The target was a clade-1 member of the histidine phosphatase superfamily from leotiomyceta.

Target sequence: MKFVTLTNVSLLLLGAAVAEPIVYMIRHGEKPSDGSDGLSAEGEERAQCLTTVFGPSSSYNIGYILAEQPKSDGSRERPYETVEPLAEELGLTVDTSCDKTDEKCVKKAVEAYDGDGNILICWEHNELTLIAEKLGVDDAPDYPDDDFGQIWTLPYPWDTITAITDENCAGLGQ

Starting binder: QNYPRYPLSPSVQRQLQALPEPAEMREEFQRMLAFSDDNVLDEEDIEHLLSIFLKRVRRRLRRQQ

Predicted structure:
Amino acid sequence: MKFVTLTNVSLLLLGAAVAEPIVYMIRHGEKPSDGSDGLSAEGEERAQCLTTVFGPSSSYNIGYILAEQPKSDGSRERPYETVEPLAEELGLTVDTSCDKTDEKCVKKAVEAYDGDGNILICWEHNELTLIAEKLGVDDAPDYPDDDFGQIWTLPYPWDTITAITDENCAGLGQ
Amino acid sequence: QNYPRYPLSPSVQRQLQALPEPAEMREEFQRMLAFSDDNVLDEEDIEHLLSIFLKRVRRRLRRQQ
């Protein structure tokens, strides 16, 4: 047991290959029932929860966050608002360069990313199927209308969803 | 159920009319629009959601025998 410590250090220094990024896809947080823009109180709680779920103490190793572009009239802000607290904690800027329905833009951004960490995509839930298919997933699943907590995991080369798990934010989702 | 309803263009109505049980499909599509994440949908949004809706319906029909 004691004799493997030096070998491990050598592997970390010499054998570290940059793993190809994993794409994680999530829905934006909960919306107000009264038709107001932005996140509901539940959505704001989810945004805070995501700082723990995907934060620096997690195993997700997020190095790039892509969120649906807000409109200038204040609509479509929920994806950005959902991940902005996480981005601030990670020292990242949320990339909002892609319009809601521009799956090609999302694919190009994912392919152009050359950092060391993984990719988080936060979007409107009906669009997540189309984004996954644009990345290469055949017959991607639907994201359920009444769920805000699914995490879709797409390892490089992003043509398969290998897991659908939950953010597990306490007290949310009912 | 009492959902906000969107006026549907003739093009959207024709595409829904081509499905089995078109009245039920129109109602189901109106629910999708009412529960979409956007607060307000313009015609381009509605047509885009229709394309997603049609994909879901076709998948469902393939899975039925």

All structures and binding effects described here were computed predictions, not experimental measurements.

The first candidate combined Ser36Asn and Asp37Asn in a binder loop. Binding-wise, it was predicted to be severely impaired. The Ser36 backbone had hydrogen-bonded to the target's Lys31, while Asp37 had formed a salt bridge with the target's Arg27 and hydrogen bonds to its His28 and His125. The variant could not be placed reliably. Asparagine keeps the shape of aspartate without the charge, a plausible cause, although the two mutations were not separated.

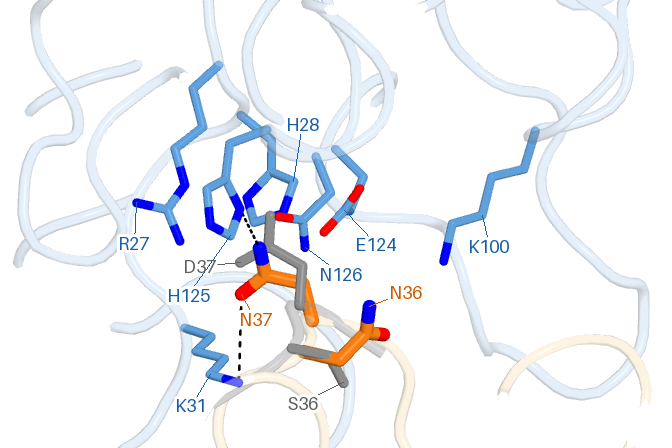
Ser36Asn and Asp37Asn near the target's Arg27, His28, Lys31 and His125, with old side chains in gray, new ones in orange and target residues in blue. Each close-up shows one of several predicted models, with close polar atoms joined by dashes; the description keeps to bonds found in a majority of the models.

When Asn39Asp was put into the same loop, predicted affinity rose. Asparagine had hydrogen-bonded to the target's Asp37, Arg78 and the backbone of its Gly35 and Ser36. Aspartate instead formed salt bridges with the target's Lys31 and Arg78, which apparently outweighed any repulsion from the target's Asp37. This candidate became the parent sequence.

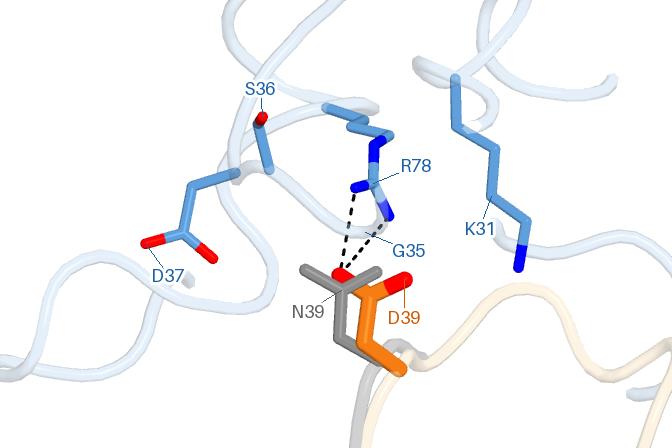
Asn39Asp with the target's Lys31, Gly35, Ser36, Asp37 and Arg78.

In comparison to the new parent sequence, the binder carrying Asp37Leu showed a large loss of predicted affinity, and no dependable binding arrangement emerged. Leucine branches like aspartate but is nonpolar, so it could replace neither the salt bridge to the target's Arg27 nor the side-chain hydrogen bonds to its histidines.

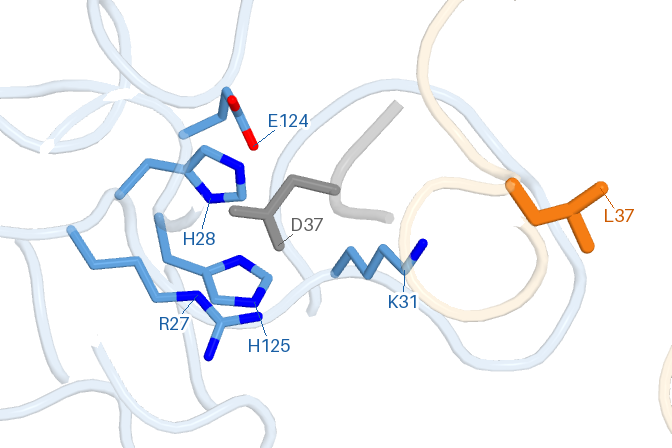
Asp37Leu laid onto the earlier design's pose, with the target's Arg27, His28, Lys31, Glu124 and His125.

The Asp37Ala variant was also predicted to bind far more weakly. In place of the aspartate's network, alanine made only a backbone hydrogen bond to the target's Lys31. Neighboring binder residues changed partners, and Asp39 lost its salt bridge to that lysine. The carboxylate at position 37 thus seemed to hold the whole loop in register.

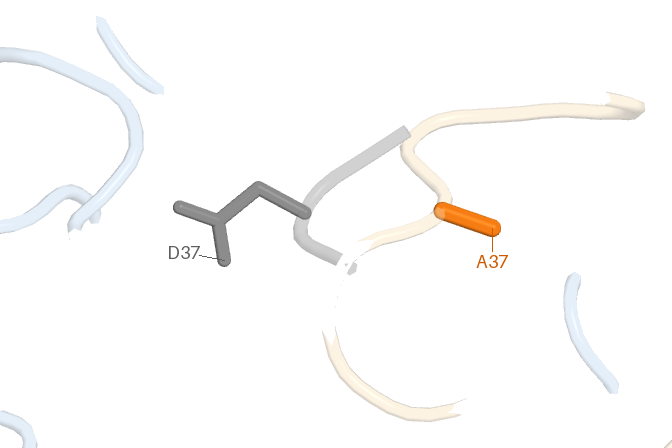
Asp37Ala, with the old binder laid onto the new pose and no target residue close enough to be drawn.

With Asp39Gln in the binder, predicted affinity fell sharply. Glutamine gave up the salt bridges to the target's Lys31 and Arg78 for a hydrogen bond to the backbone of its Gly35. The binder's Asp37 picked up Lys31, but its Asp45 lost the target's Lys100. Like the original asparagine, this neutral amide appeared to be a poorer partner for the basic residues than a carboxylate.

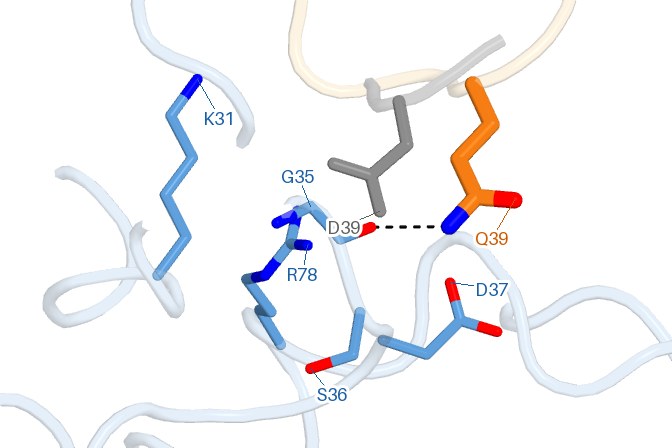
Asp39Gln with the target's Lys31, Gly35 and Arg78.

Relative to the parent sequence, the binder carrying Asp38Trp and Arg56Lys showed a steep drop in computed affinity. In the loop, Asp38 had formed salt bridges with the target's Arg76 and Lys100. On the third helix, Arg56 had paired with the target's Asp142 and hydrogen-bonded to its Asn126. The variant's position was too uncertain to tell whether the bulky indole, the lost guanidinium group or both were responsible.

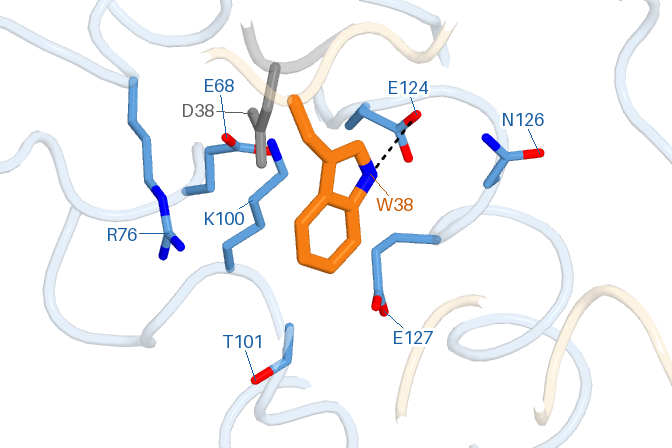
Asp38Trp with the target's Glu68, Arg76 and Lys100.

Binding-wise, the variant with Asp39His and Arg56Tyr was predicted to be badly impaired, and it found no well-defined placement. Aromatic rings replaced the charges that had engaged the target's Lys31 and Arg78 from the loop and its Asp142 from the helix. Either loss might have been enough.

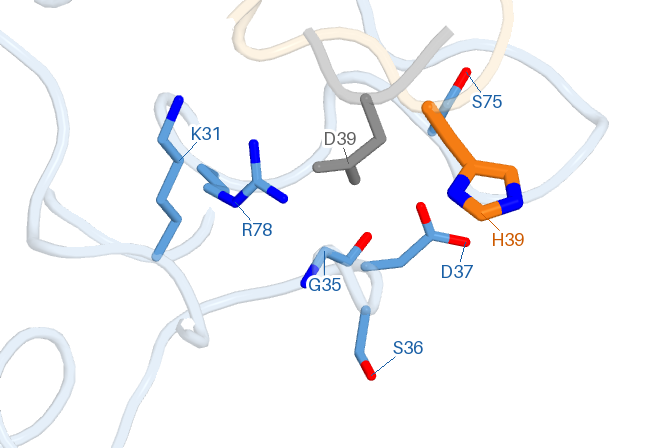
Asp39His with the target's Lys31, Asp37 and Arg78.

When Asp38Lys was introduced alone, predicted affinity fell a long way, and the complex could not be modelled with confidence. Lysine might in principle have paired with the target's Glu68, which lay close to the old aspartate. It also brought a positive charge to the site flanked by the target's Arg76 and Lys100, and those residues seemed to set the preference.

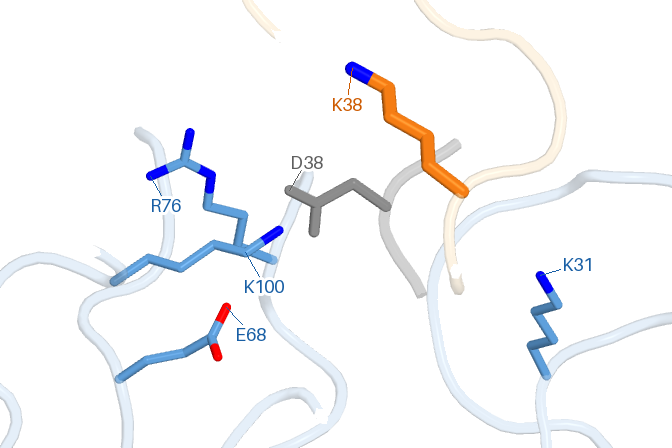
Asp38Lys with the target's Lys31, Glu68, Arg76 and Lys100.

Compared with the parent sequence, the binder carrying Asp45Trp and Arg56Asn, both on the third helix, showed a large predicted loss of affinity. Asp45 had shared the target's Arg76 and Lys100 with the binder's Asp38, while Arg56 had reached the target's Asp142. Neither replacement could form a salt bridge. No trustworthy pose resulted, and the tryptophan's own effect remained unknown.

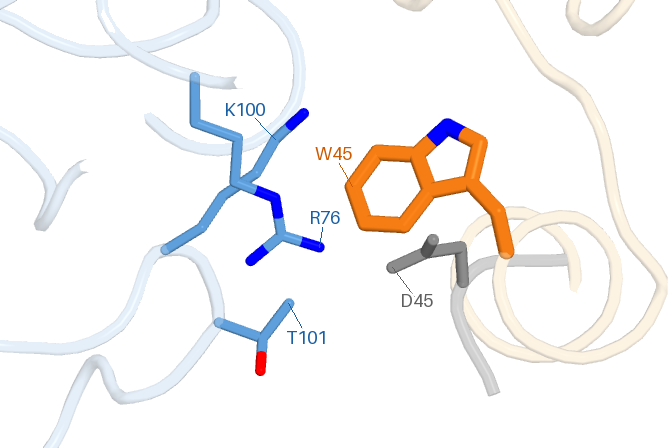
Asp45Trp with the target's Arg76, Lys100 and Thr101.

The Asp38Ser variant was computed to be strongly impaired in binding. Serine abandoned the target's Arg76 and Lys100 and only grazed its Lys31, and the binder's Asp45 lost Lys100 as well. Because serine is small and neutral, the result suggested that removing the negative charge was costly even without added bulk or charge reversal.

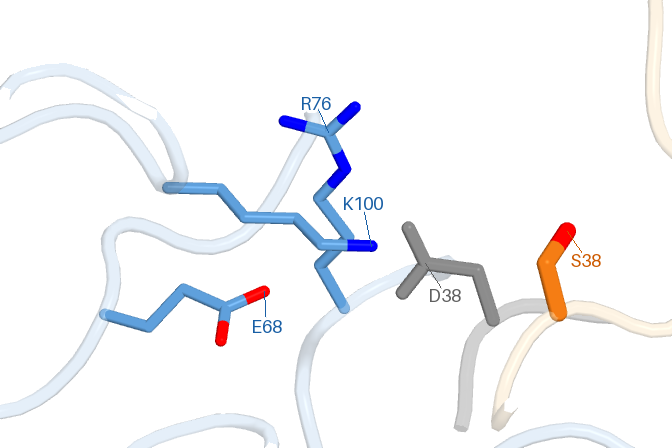
Asp38Ser with the target's Glu68, Arg76 and Lys100.

With Arg56Asn as the only mutation, predicted affinity dropped steeply. Arginine had lain against the target's Asp142, formed a salt bridge with it and hydrogen-bonded to its Asn126. The shorter, neutral asparagine scarcely reached Asp142. Length and charge both appeared useful here, and this mutation could by itself have accounted for the result seen alongside Asp45Trp.

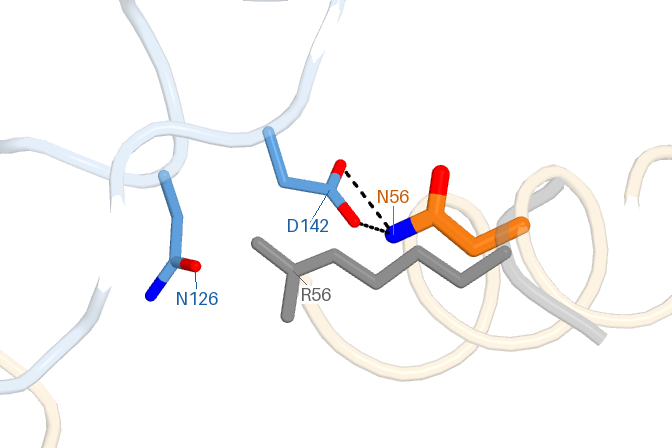
Arg56Asn with the target's Asn126 and Asp142.

Against the parent sequence, the binder carrying Asp39Asn and Arg56Ile showed a major loss of modelled affinity. The restored asparagine left the target's Lys31 and Arg78, hydrogen-bonding instead to its Asp37 and the backbone of its Asp73 and resting against its Ser75. Isoleucine made only marginal contact with the target's Asn126 and Asp142. The binder's Asp37 also lost its salt bridge to Arg27, so the disturbance spread beyond the mutated sites.

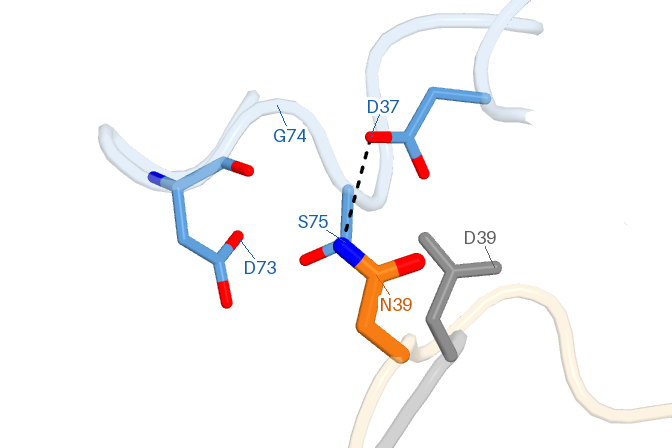
Asp39Asn, with the old binder laid onto the new pose, near the target's Asp37, Asp73, Gly74 and Ser75.

The next candidate paired Phe35Asn on the second helix with Arg59Lys on the third. Binding-wise, it was predicted to be greatly improved. Phenylalanine had merely leaned on the target's Asp145, whereas asparagine kept that contact and added a hydrogen bond, as suits a carboxylate neighbor. Arg59 had engaged the target's Asp139, Asp142 and Ala140 backbone. Lysine kept Asp139 and formed a new salt bridge with Glu133, perhaps sharing out the acidic partners better, since the binder's Arg56 already served Asp142. The gain could not be assigned to either mutation alone, and both were carried into the new parent sequence.

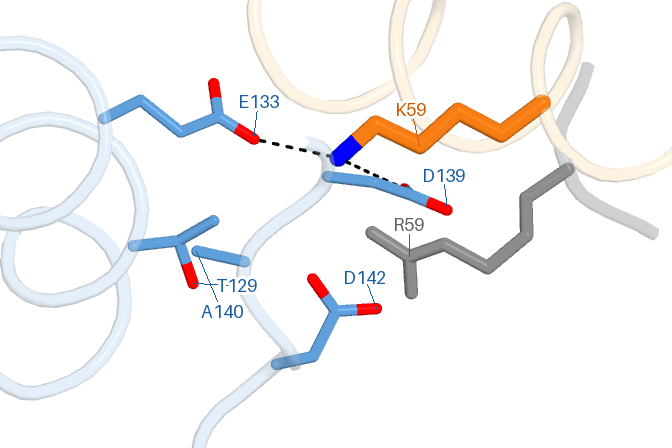
Arg59Lys with the target's Glu133, Asp139, Ala140 and Asp142.

When Ile52Glu and Lys55Glu were put into the third helix, predicted affinity fell drastically, leaving no credible pose. Ile52 had nestled against the target's Asn126 and Leu130, and Lys55 had touched Leu130 while pairing with the target's Glu133. The glutamates probably put charge on a nonpolar contact and turned an attraction into a repulsion, although their separate costs were unknown.

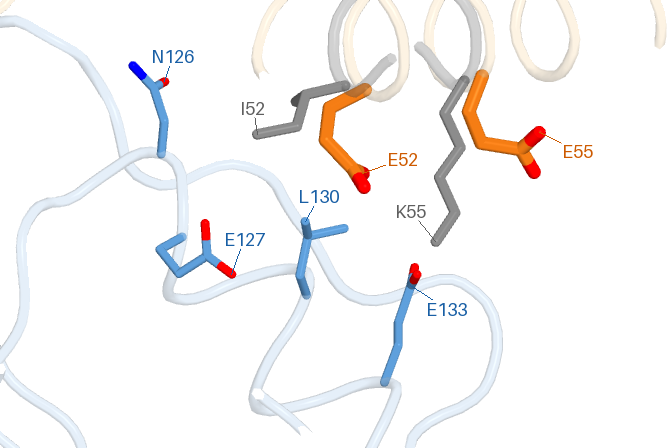
Ile52Glu and Lys55Glu laid onto the earlier design's pose, with the target's Asn126, Glu127, Leu130 and Glu133.

In comparison to the parent sequence, the binder carrying Asp37Val and Asp39Ala showed a severe loss of predicted affinity and could not be positioned with any certainty. Nonpolar groups had replaced the carboxylates serving the target's Arg27, Lys31 and Arg78. The outcome agreed with the single mutations at both positions.

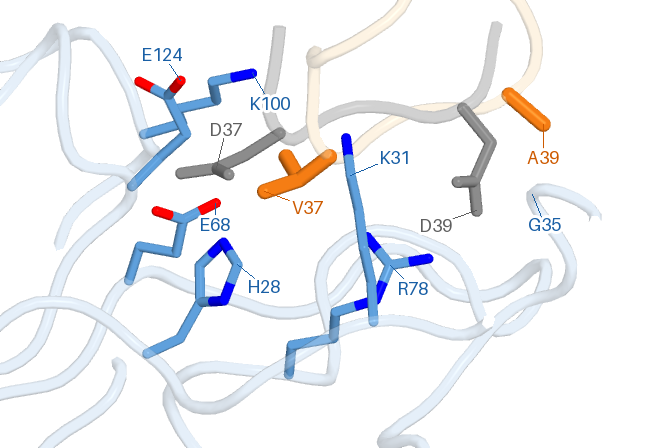
Asp37Val and Asp39Ala with the target's His28, Lys31, Arg78 and Glu124.

Predicted binding of the Arg63Tyr variant was essentially unchanged. Arg63, near the end of the third helix, had formed a salt bridge with the target's Asp139, which tyrosine only brushed. The binder's Lys59 also lost its pairing with the target's Glu133. These bridges seemed dispensable, possibly because ion pairs at an interface's edge compete with water. The parent sequence was retained.

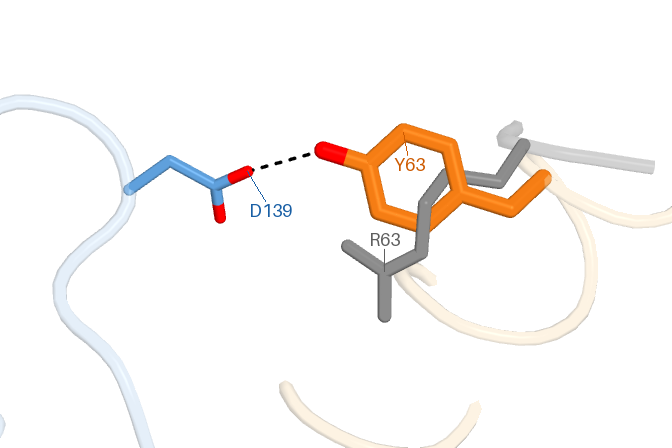
Arg63Tyr with the target's Asp139.

When Ile52Leu was put into the binder, predicted affinity fell, though less than with the glutamate pair. Leucine kept the contacts with the target's Asn126 and Leu130 and added its Thr129. The binder's Asp37 gained backbone hydrogen bonds, while its Lys59 and Arg63 lost their bridges to Glu133 and Asp139, respectively. Those bridges had also gone with Arg63Tyr at no evident cost, so the contacts did not explain the decline. Isoleucine's branching may simply have fitted better.

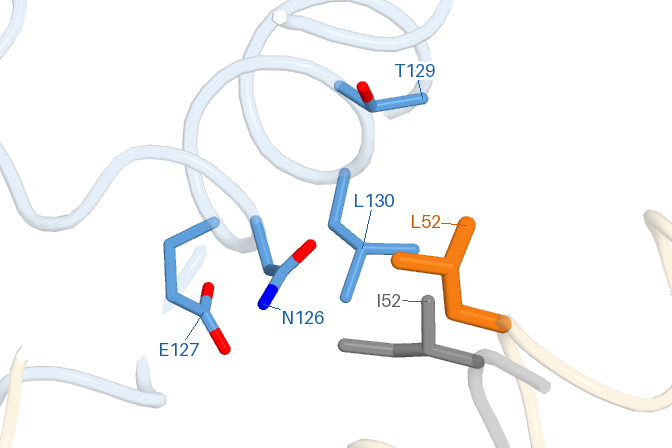
Ile52Leu with the target's Asn126, Glu127, Thr129 and Leu130.

Set beside the parent sequence, the binder carrying Asp37Glu and Lys55Asn showed a large loss of computed affinity. Glutamate kept the charge but lost the bonds to the target's Arg27, His28 and His125. It paired instead with the target's Lys100, which the binder's Asp45 gave up, and lay near the target's acidic Glu68. Asn55 was left with only slight contact to the target's Glu133. The extra methylene at position 37 probably misplaced the carboxylate, but the lost Lys55 salt bridge may also have contributed.

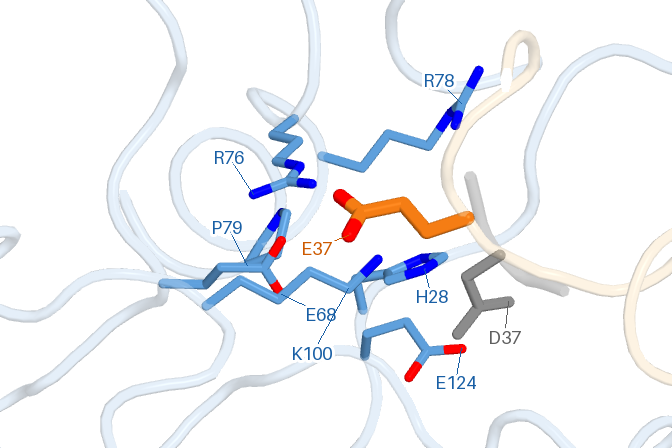
Asp37Glu with the target's His28, Glu68, Arg76, Arg78, Lys100 and Glu124.

The best design overall carried Phe35Asn, Asn39Asp and Arg59Lys. It had a confidently modelled interface and was predicted to bind far better than the starting binder.

Final sequence: QNYPRYPLSPSVQRQLQALPEPAEMREEFQRMLANSDDDVLDEEDIEHLLSIFLKRVRKRLRRQQ

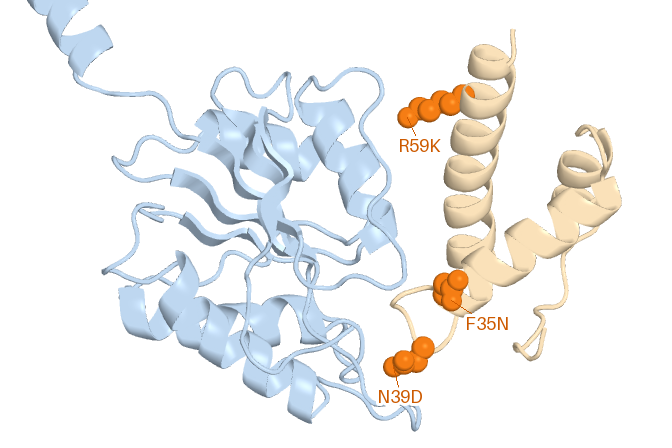
The whole final complex, with the target in pale blue, the binder in pale orange and the side chains that differ from the start as orange spheres.

The predictions favored, above all, an acidic binder loop facing the target's basic residues. Position 37 called for aspartate, which engaged the target's Arg27, His28 and His125, and every candidate that replaced it fared far worse. Asp38 served the target's Lys100, and Asp39 its Lys31 and Arg78. Asp45 supported them by pairing with Arg76 and Lys100, although it was never mutated alone. Just before the loop, Asn35 offered a hydrogen bond to the target's Asp145.

Farther along the third helix, the predictions favored a nonpolar contact followed by positive charge. Isoleucine was preferred to leucine at position 52, against the target's Asn126 and Leu130, and arginine was preferred at 56, for its Asn126 and Asp142. Lysines at 55 and 59 suited the target's Glu133 and Asp139, though neither was tested in isolation, while position 63 tolerated tyrosine. The changes to avoid were neutralizing or reversing the loop's carboxylates, giving up Arg56 and, on less direct evidence, lengthening Asp37 or placing acids on the helix face that met the target's Leu130 and Glu133.